The target is a rhodanese-like domain-containing protein from Alphaproteobacteria.

Target sequence: MAIRNTWEWVDGLRPRVPALSATELAERIARGDKLTLVDIRELQERVDSGAIANSHHVPRGMLEFWADPASTYYRDYFTEDAEYVVYCAGGGRSVLAALAMLDMGYTKVSHLDLGFGGWKKAGLPIEDAAATSRWQRKP

Starting nanobody, numbered sequentially along the chain: EVQLVESGGGLVQPGRSLTLSCAASGSITDNDVMGWYRQAPGKQRELVAAILGTVTYYADSVKGRFTISRDNAKNSIYLQMNSLRPEDTALYYCARIGTSSTSKSYWGQGTQVTVSS

Every structure and every effect on binding described here is a computational prediction rather than a measurement.

## Mutant 1: Thr99Ile

Thr99Ile, in CDR3, is predicted to be neutral, so the starting nanobody remains the parent sequence. The threonine hydrogen-bonds to target Asn54. Isoleucine has no hydroxyl and instead rests against Asn54 and Ile29, while its backbone pairs with that of target Leu35. The lost polar interaction and the new contacts may roughly cancel.

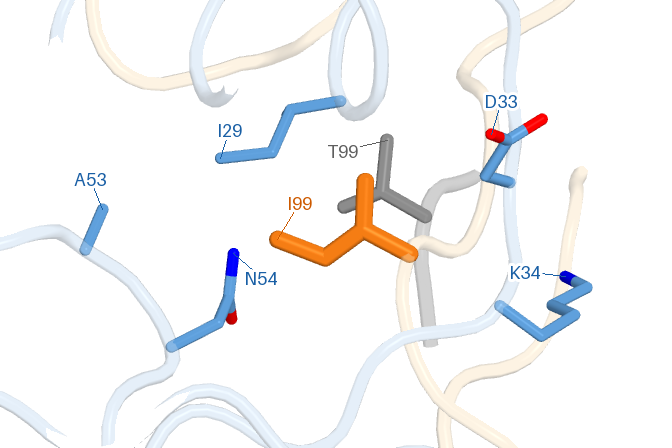
Thr99Ile, with the old side chain in gray, the new one in orange, and target Ile29, Asp33, Lys34, Ala53 and Asn54 in blue. These views use one predicted model apiece and draw its polar contacts as dashes; only those that persist from model to model count as bonds in the text.

## Mutant 2: Leu52Met/Thr56Val

With Leu52Met/Thr56Val in CDR2, predicted binding is essentially unchanged, and neither change is kept. Binder Leu52 lies against Ala26, Ile29 and Ala30 of a target helix and Pro125 of a nearby loop. Methionine reaches target Trp119 but gives up Ala30, apparently an even trade. Binder Thr56 only grazes target Glu27, and valine makes no lasting contact.

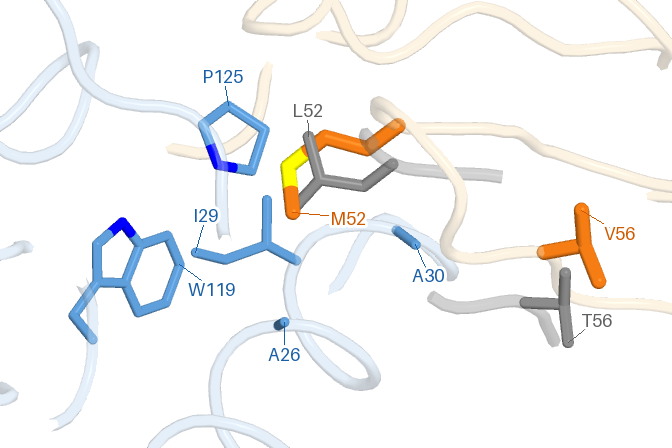
Leu52Met/Thr56Val, shown with target Ala26, Ile29, Ala30, Trp119 and Pro125.

## Mutant 3: Leu52Tyr

Leu52Tyr scores far above the parent sequence and takes its place. Tyrosine keeps the leucine's contacts with target Ala26, Ile29, Ala30 and Pro125 and adds Trp119. Unlike methionine, it reaches the tryptophan without leaving Ala30, which suggests that a broad, rigid ring fills this hydrophobic patch more completely.

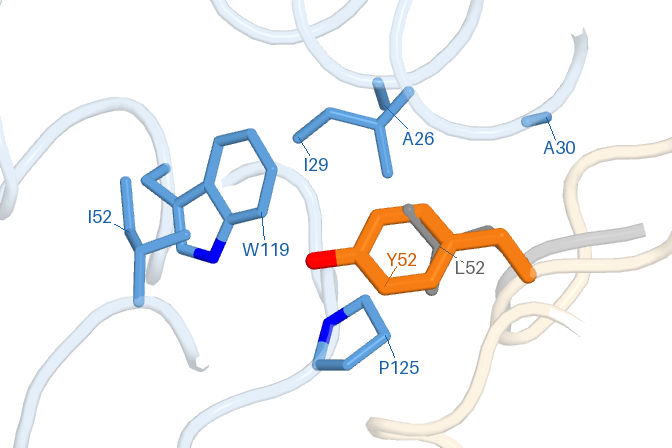
Leu52Tyr among target Ala26, Ile29, Ala30, Ile52, Trp119 and Pro125.

## Mutant 4: Tyr52Leu/Tyr57Phe

The CDR2 pair Tyr52Leu/Tyr57Phe is strongly disfavored by the calculation and is dropped. Leu52 retains only target Ala26 and Pro125, and the ring at 57 shifts from target Arg31 to Ala26, Glu27 and Ala30. Binder Val55 gains target Leu124, but CDR1 loses contacts with Pro125, Ile126 and Glu127. Undoing Leu52Tyr could explain much of the loss, so the phenylalanine cannot be judged separately.

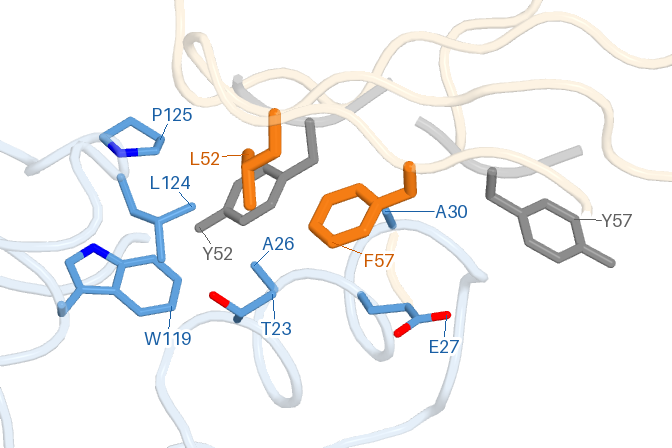
Tyr52Leu/Tyr57Phe, with target residues including Ala26, Glu27, Ala30, Trp119 and Pro125.

## Mutant 5: Thr99Ile

Thr99Ile, now on the Tyr52 background, again leaves predicted binding about the same and is not retained. Here the threonine makes a main-chain hydrogen bond with target Leu35. Isoleucine loses that bond while settling against target Ile29 and Asn54, with no evident net benefit.

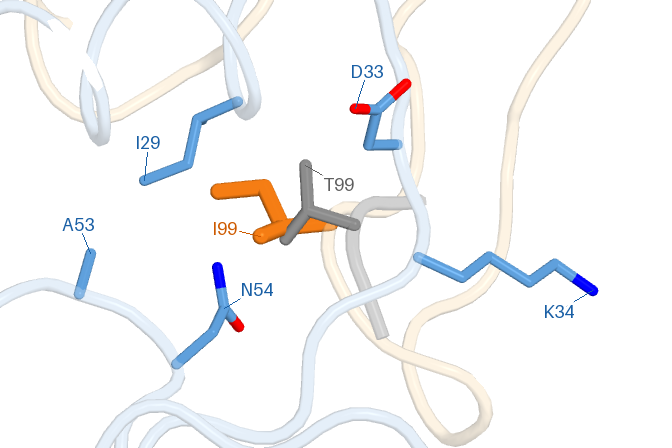
Thr99Ile beside target Ile29, Asp33, Lys34, Ala53 and Asn54.

## Mutant 6: Tyr57Arg

Tyr57Arg is predicted to be strongly deleterious, and the parent sequence stands. Binder Tyr57 lies against Arg31 on the target helix. An arginine would remove the ring and could bring two positive charges together, but the mutant cannot be placed reliably on the target, so repulsion is only an inference.

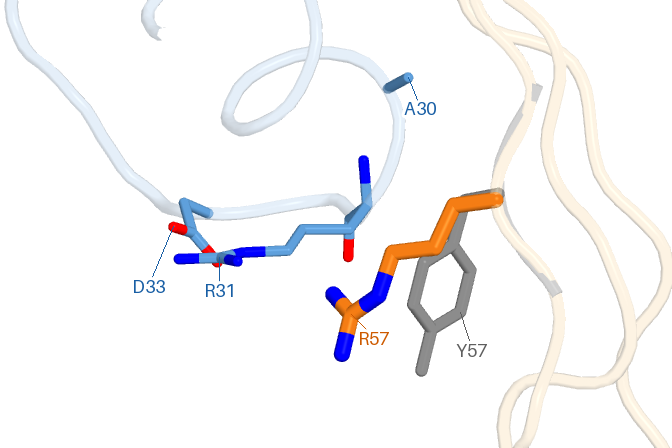
Tyr57Arg laid onto the parent sequence's pose, near target Ala30, Arg31 and Asp33.

## Mutant 7: Thr99Ile/Ser105Asp

The CDR3 mutant Thr99Ile/Ser105Asp is predicted to bind more tightly and becomes the parent sequence. Where Ser105 only brushes target Lys34, aspartate forms a salt bridge with it. Ile99 nestles against target Ile29, Leu37 and Asn54 and preserves the backbone bond to Leu35, although binder Asn31 loses touch with target Glu127.

Since Thr99Ile alone is neutral, adding Asp105 makes the difference, plausibly through the charge pair. Whether it needs Ile99 alongside it is untested.

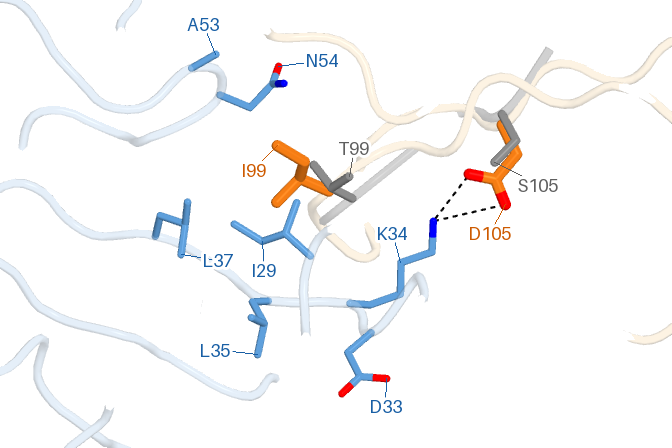
Thr99Ile/Ser105Asp, with target residues including Ile29, Lys34, Leu35, Leu37 and Asn54.

## Mutant 8: Asp30Tyr/Ser101Arg

Asp30Tyr/Ser101Arg reduces predicted binding and is set aside. In CDR1, Tyr30 keeps the aspartate's contact with target Pro125 and hydrogen-bonds to the Gly123 backbone. In CDR3, Ser101 hardly meets target Lys34, whereas arginine reaches Ala82 and forms a salt bridge with Asp81.

Meanwhile binder Asn31 loses target Ala53, and binder Ile99 loses target Leu37. Those losses may outweigh the gains, which also include Asn31 meeting Pro125, but neither change can be singled out.

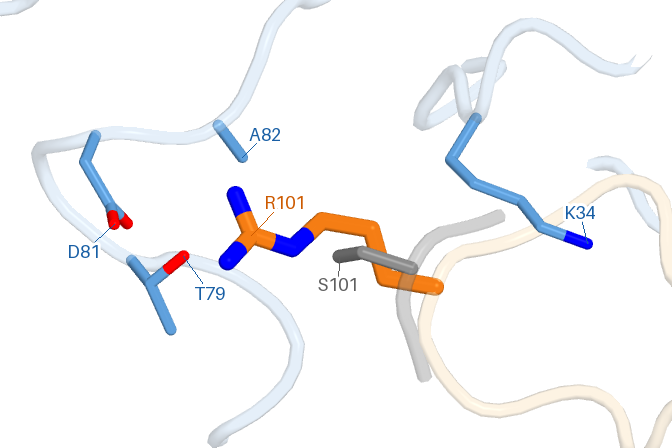
Ser101Arg with target Lys34, Thr79, Asp81 and Ala82.

## Mutant 9: Tyr52Asn

Tyr52Asn scores far below the parent sequence, which keeps its tyrosine. The calculation finds no dependable arrangement of the complex. A short, polar amide is presumably a poor substitute for a ring that spans the nonpolar surface from target Ala26, Ile29 and Ala30 to Trp119 and Pro125.

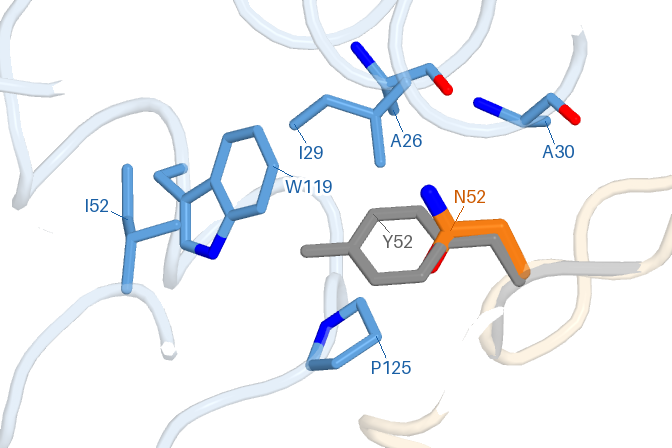
Tyr52Asn superimposed on the parent sequence's pose, with target Ala26, Ile29, Ala30, Trp119 and Pro125.

## Mutant 10: Val33Ile/Ser103Arg

Val33Ile/Ser103Arg is predicted to bind much more weakly and is not carried forward. In CDR1, isoleucine touches target Ile29 and Ala30 just as valine does, and CDR3 position 103 has no persistent target contact as either serine or arginine. The contacts do not explain the loss or show which change causes it.

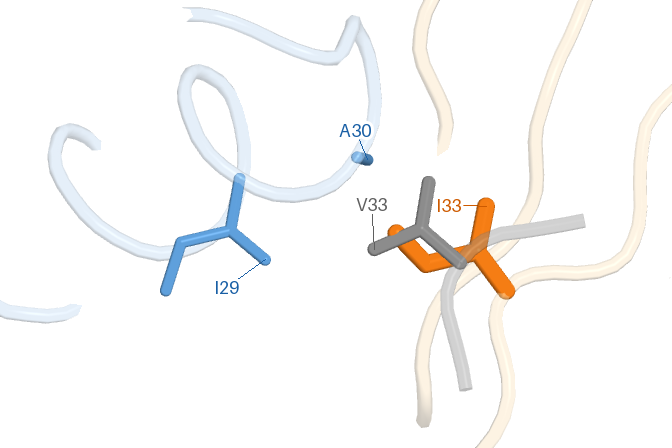
Val33Ile next to target Ile29 and Ala30.

## Mutant 11: Ser100Gly

Ser100Gly, in CDR3, scores about level with the parent sequence, so serine stays. Either residue only skims the target around Lys34 and Leu35. With glycine, the backbone bond to Leu35 passes from binder Ile99 to Ser101, and Ile99 exchanges its contact with target Leu37 for a main-chain hydrogen bond to Asn54. The loop seems able to rearrange at little cost.

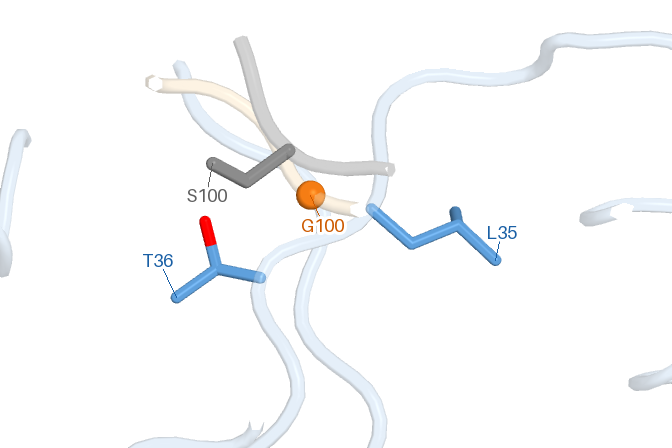
Ser100Gly beside target Leu35 and Thr36.

## Mutant 12: Val33Phe

Val33Phe is heavily disfavored by the calculation, and valine is retained. The mutant yields no trustworthy binding geometry. Binder Val33 sits against target Ile29 and Ala30, which binder Tyr52 also touches, so there may simply be no room for a second ring.

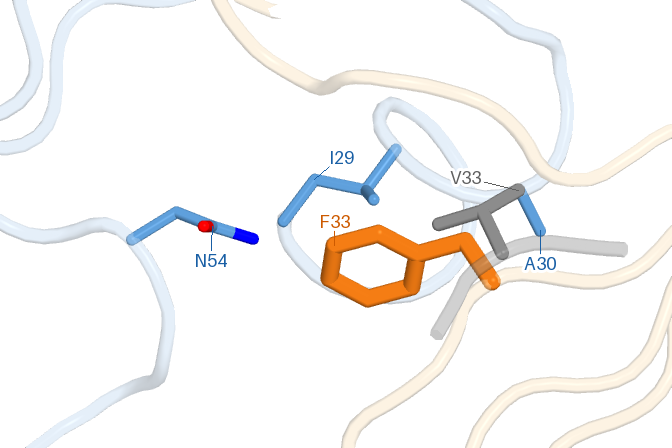
Val33Phe overlaid on the parent sequence's pose, with target Ile29, Ala30 and Asn54.

## Mutant 13: Tyr52Ile

With Tyr52Ile, predicted binding is sharply reduced, and the change is discarded. The modelled complex is too uncertain for its contacts to be read. Isoleucine is hydrophobic but short and branched, and probably cannot cover the patch out to target Trp119. Taken with leucine and methionine, it suggests that size and shape matter here as well as nonpolar character.

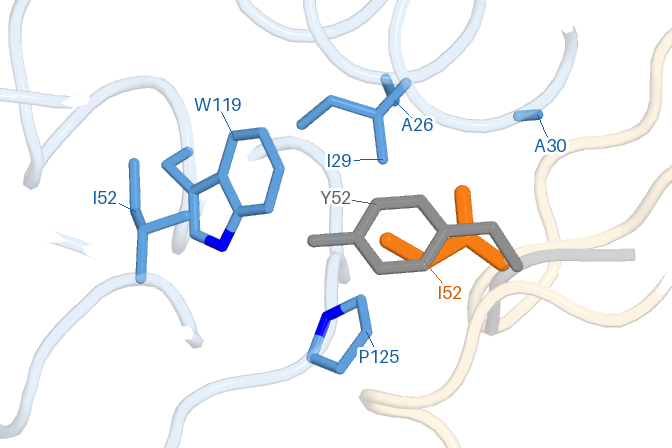
Tyr52Ile placed on the parent sequence's pose, among target Ala26, Ile29, Ala30, Trp119 and Pro125.

## Mutant 14: Tyr57Glu

Tyr57Glu is predicted to be deleterious, so Tyr57 remains. Glutamate keeps the tyrosine's contact with target Arg31, adds a salt bridge to it, and touches Ala30 and Glu27. That also puts its carboxylate close to the negative charge of Glu27. Repulsion there, together with loss of the ring, may cost more than the salt bridge returns.

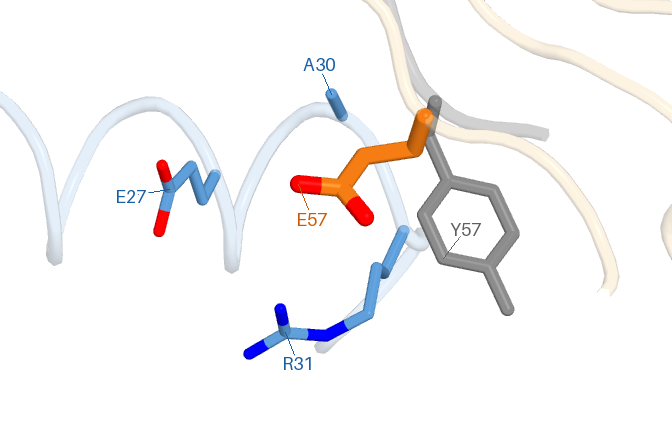
Tyr57Glu with target Glu27, Ala30 and Arg31.

## Mutant 15: Asp30Val/Gly98Gln

Asp30Val/Gly98Gln scores below the parent sequence and is not adopted. In CDR1, valine makes only glancing contact with target Pro125, where aspartate rests against it. In CDR3, Gln98 keeps the glycine's backbone hydrogen bond to target Lys34, which binder Ser101 now also leans on. Looser contact at Pro125 or lost glycine flexibility could be responsible, but the two changes are not separated.

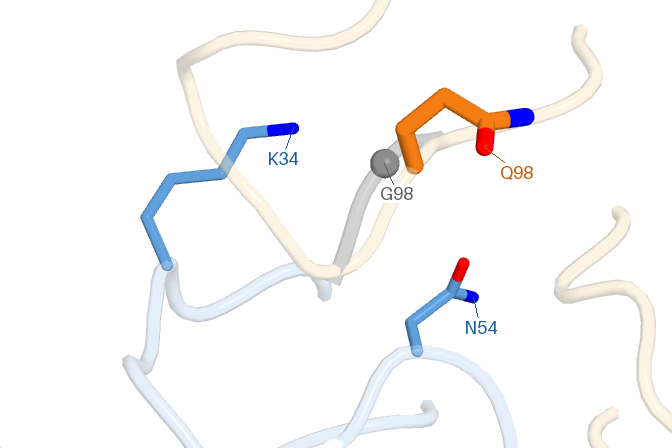
Gly98Gln near target Lys34 and Asn54.

## The resulting design

The best design overall is mutant 7, which carries Leu52Tyr/Thr99Ile/Ser105Asp. It is predicted to bind far more tightly than the starting nanobody, and its interface is modelled with confidence.

Final sequence: EVQLVESGGGLVQPGRSLTLSCAASGSITDNDVMGWYRQAPGKQRELVAAIYGTVTYYADSVKGRFTISRDNAKNSIYLQMNSLRPEDTALYYCARIGISSTSKDYWGQGTQVTVSS

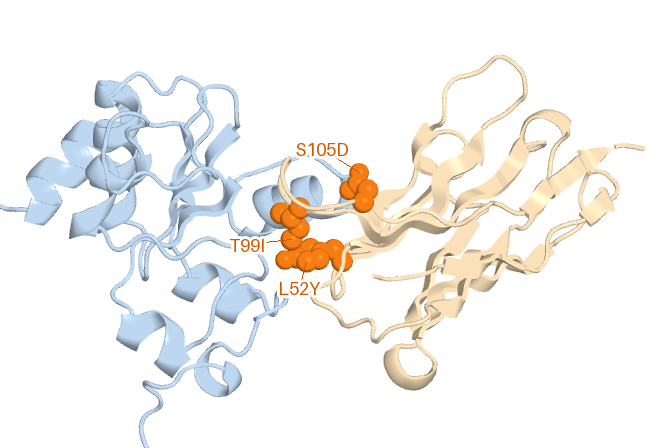
The whole final complex, with the target in pale blue, the binder in pale orange and the side chains that differ from the start as orange spheres.

## What this target wants

Above all, the predictions favor tyrosine at binder position 52, covering the hydrophobic patch of target Ala26, Ile29, Ala30, Trp119 and Pro125. Nearby they favor a compact valine at 33 and an uncharged tyrosine at 57 against target Arg31.

In CDR3 they favor an acidic side chain at 105 to pair with target Lys34, alongside backbone hydrogen bonds from Gly98 and position 99 to target Lys34 and Leu35. Threonine and isoleucine score alike at 99, as do serine and glycine at 100. Binder Asp30 and Asn31 hold the target loop at Pro125 and Ile126, while Leu47 and Val55 flank the helix. Of these, only Asp30 is varied, and never alone.

The calculations argue against aliphatic or small polar residues at 52, a bulky ring at 33, and either charge at 57, where target Glu27 and Arg31 lie close together. Nor do they reward every salt bridge: those that come with a nearby like charge or with lost packing appear in mutants predicted to bind more weakly.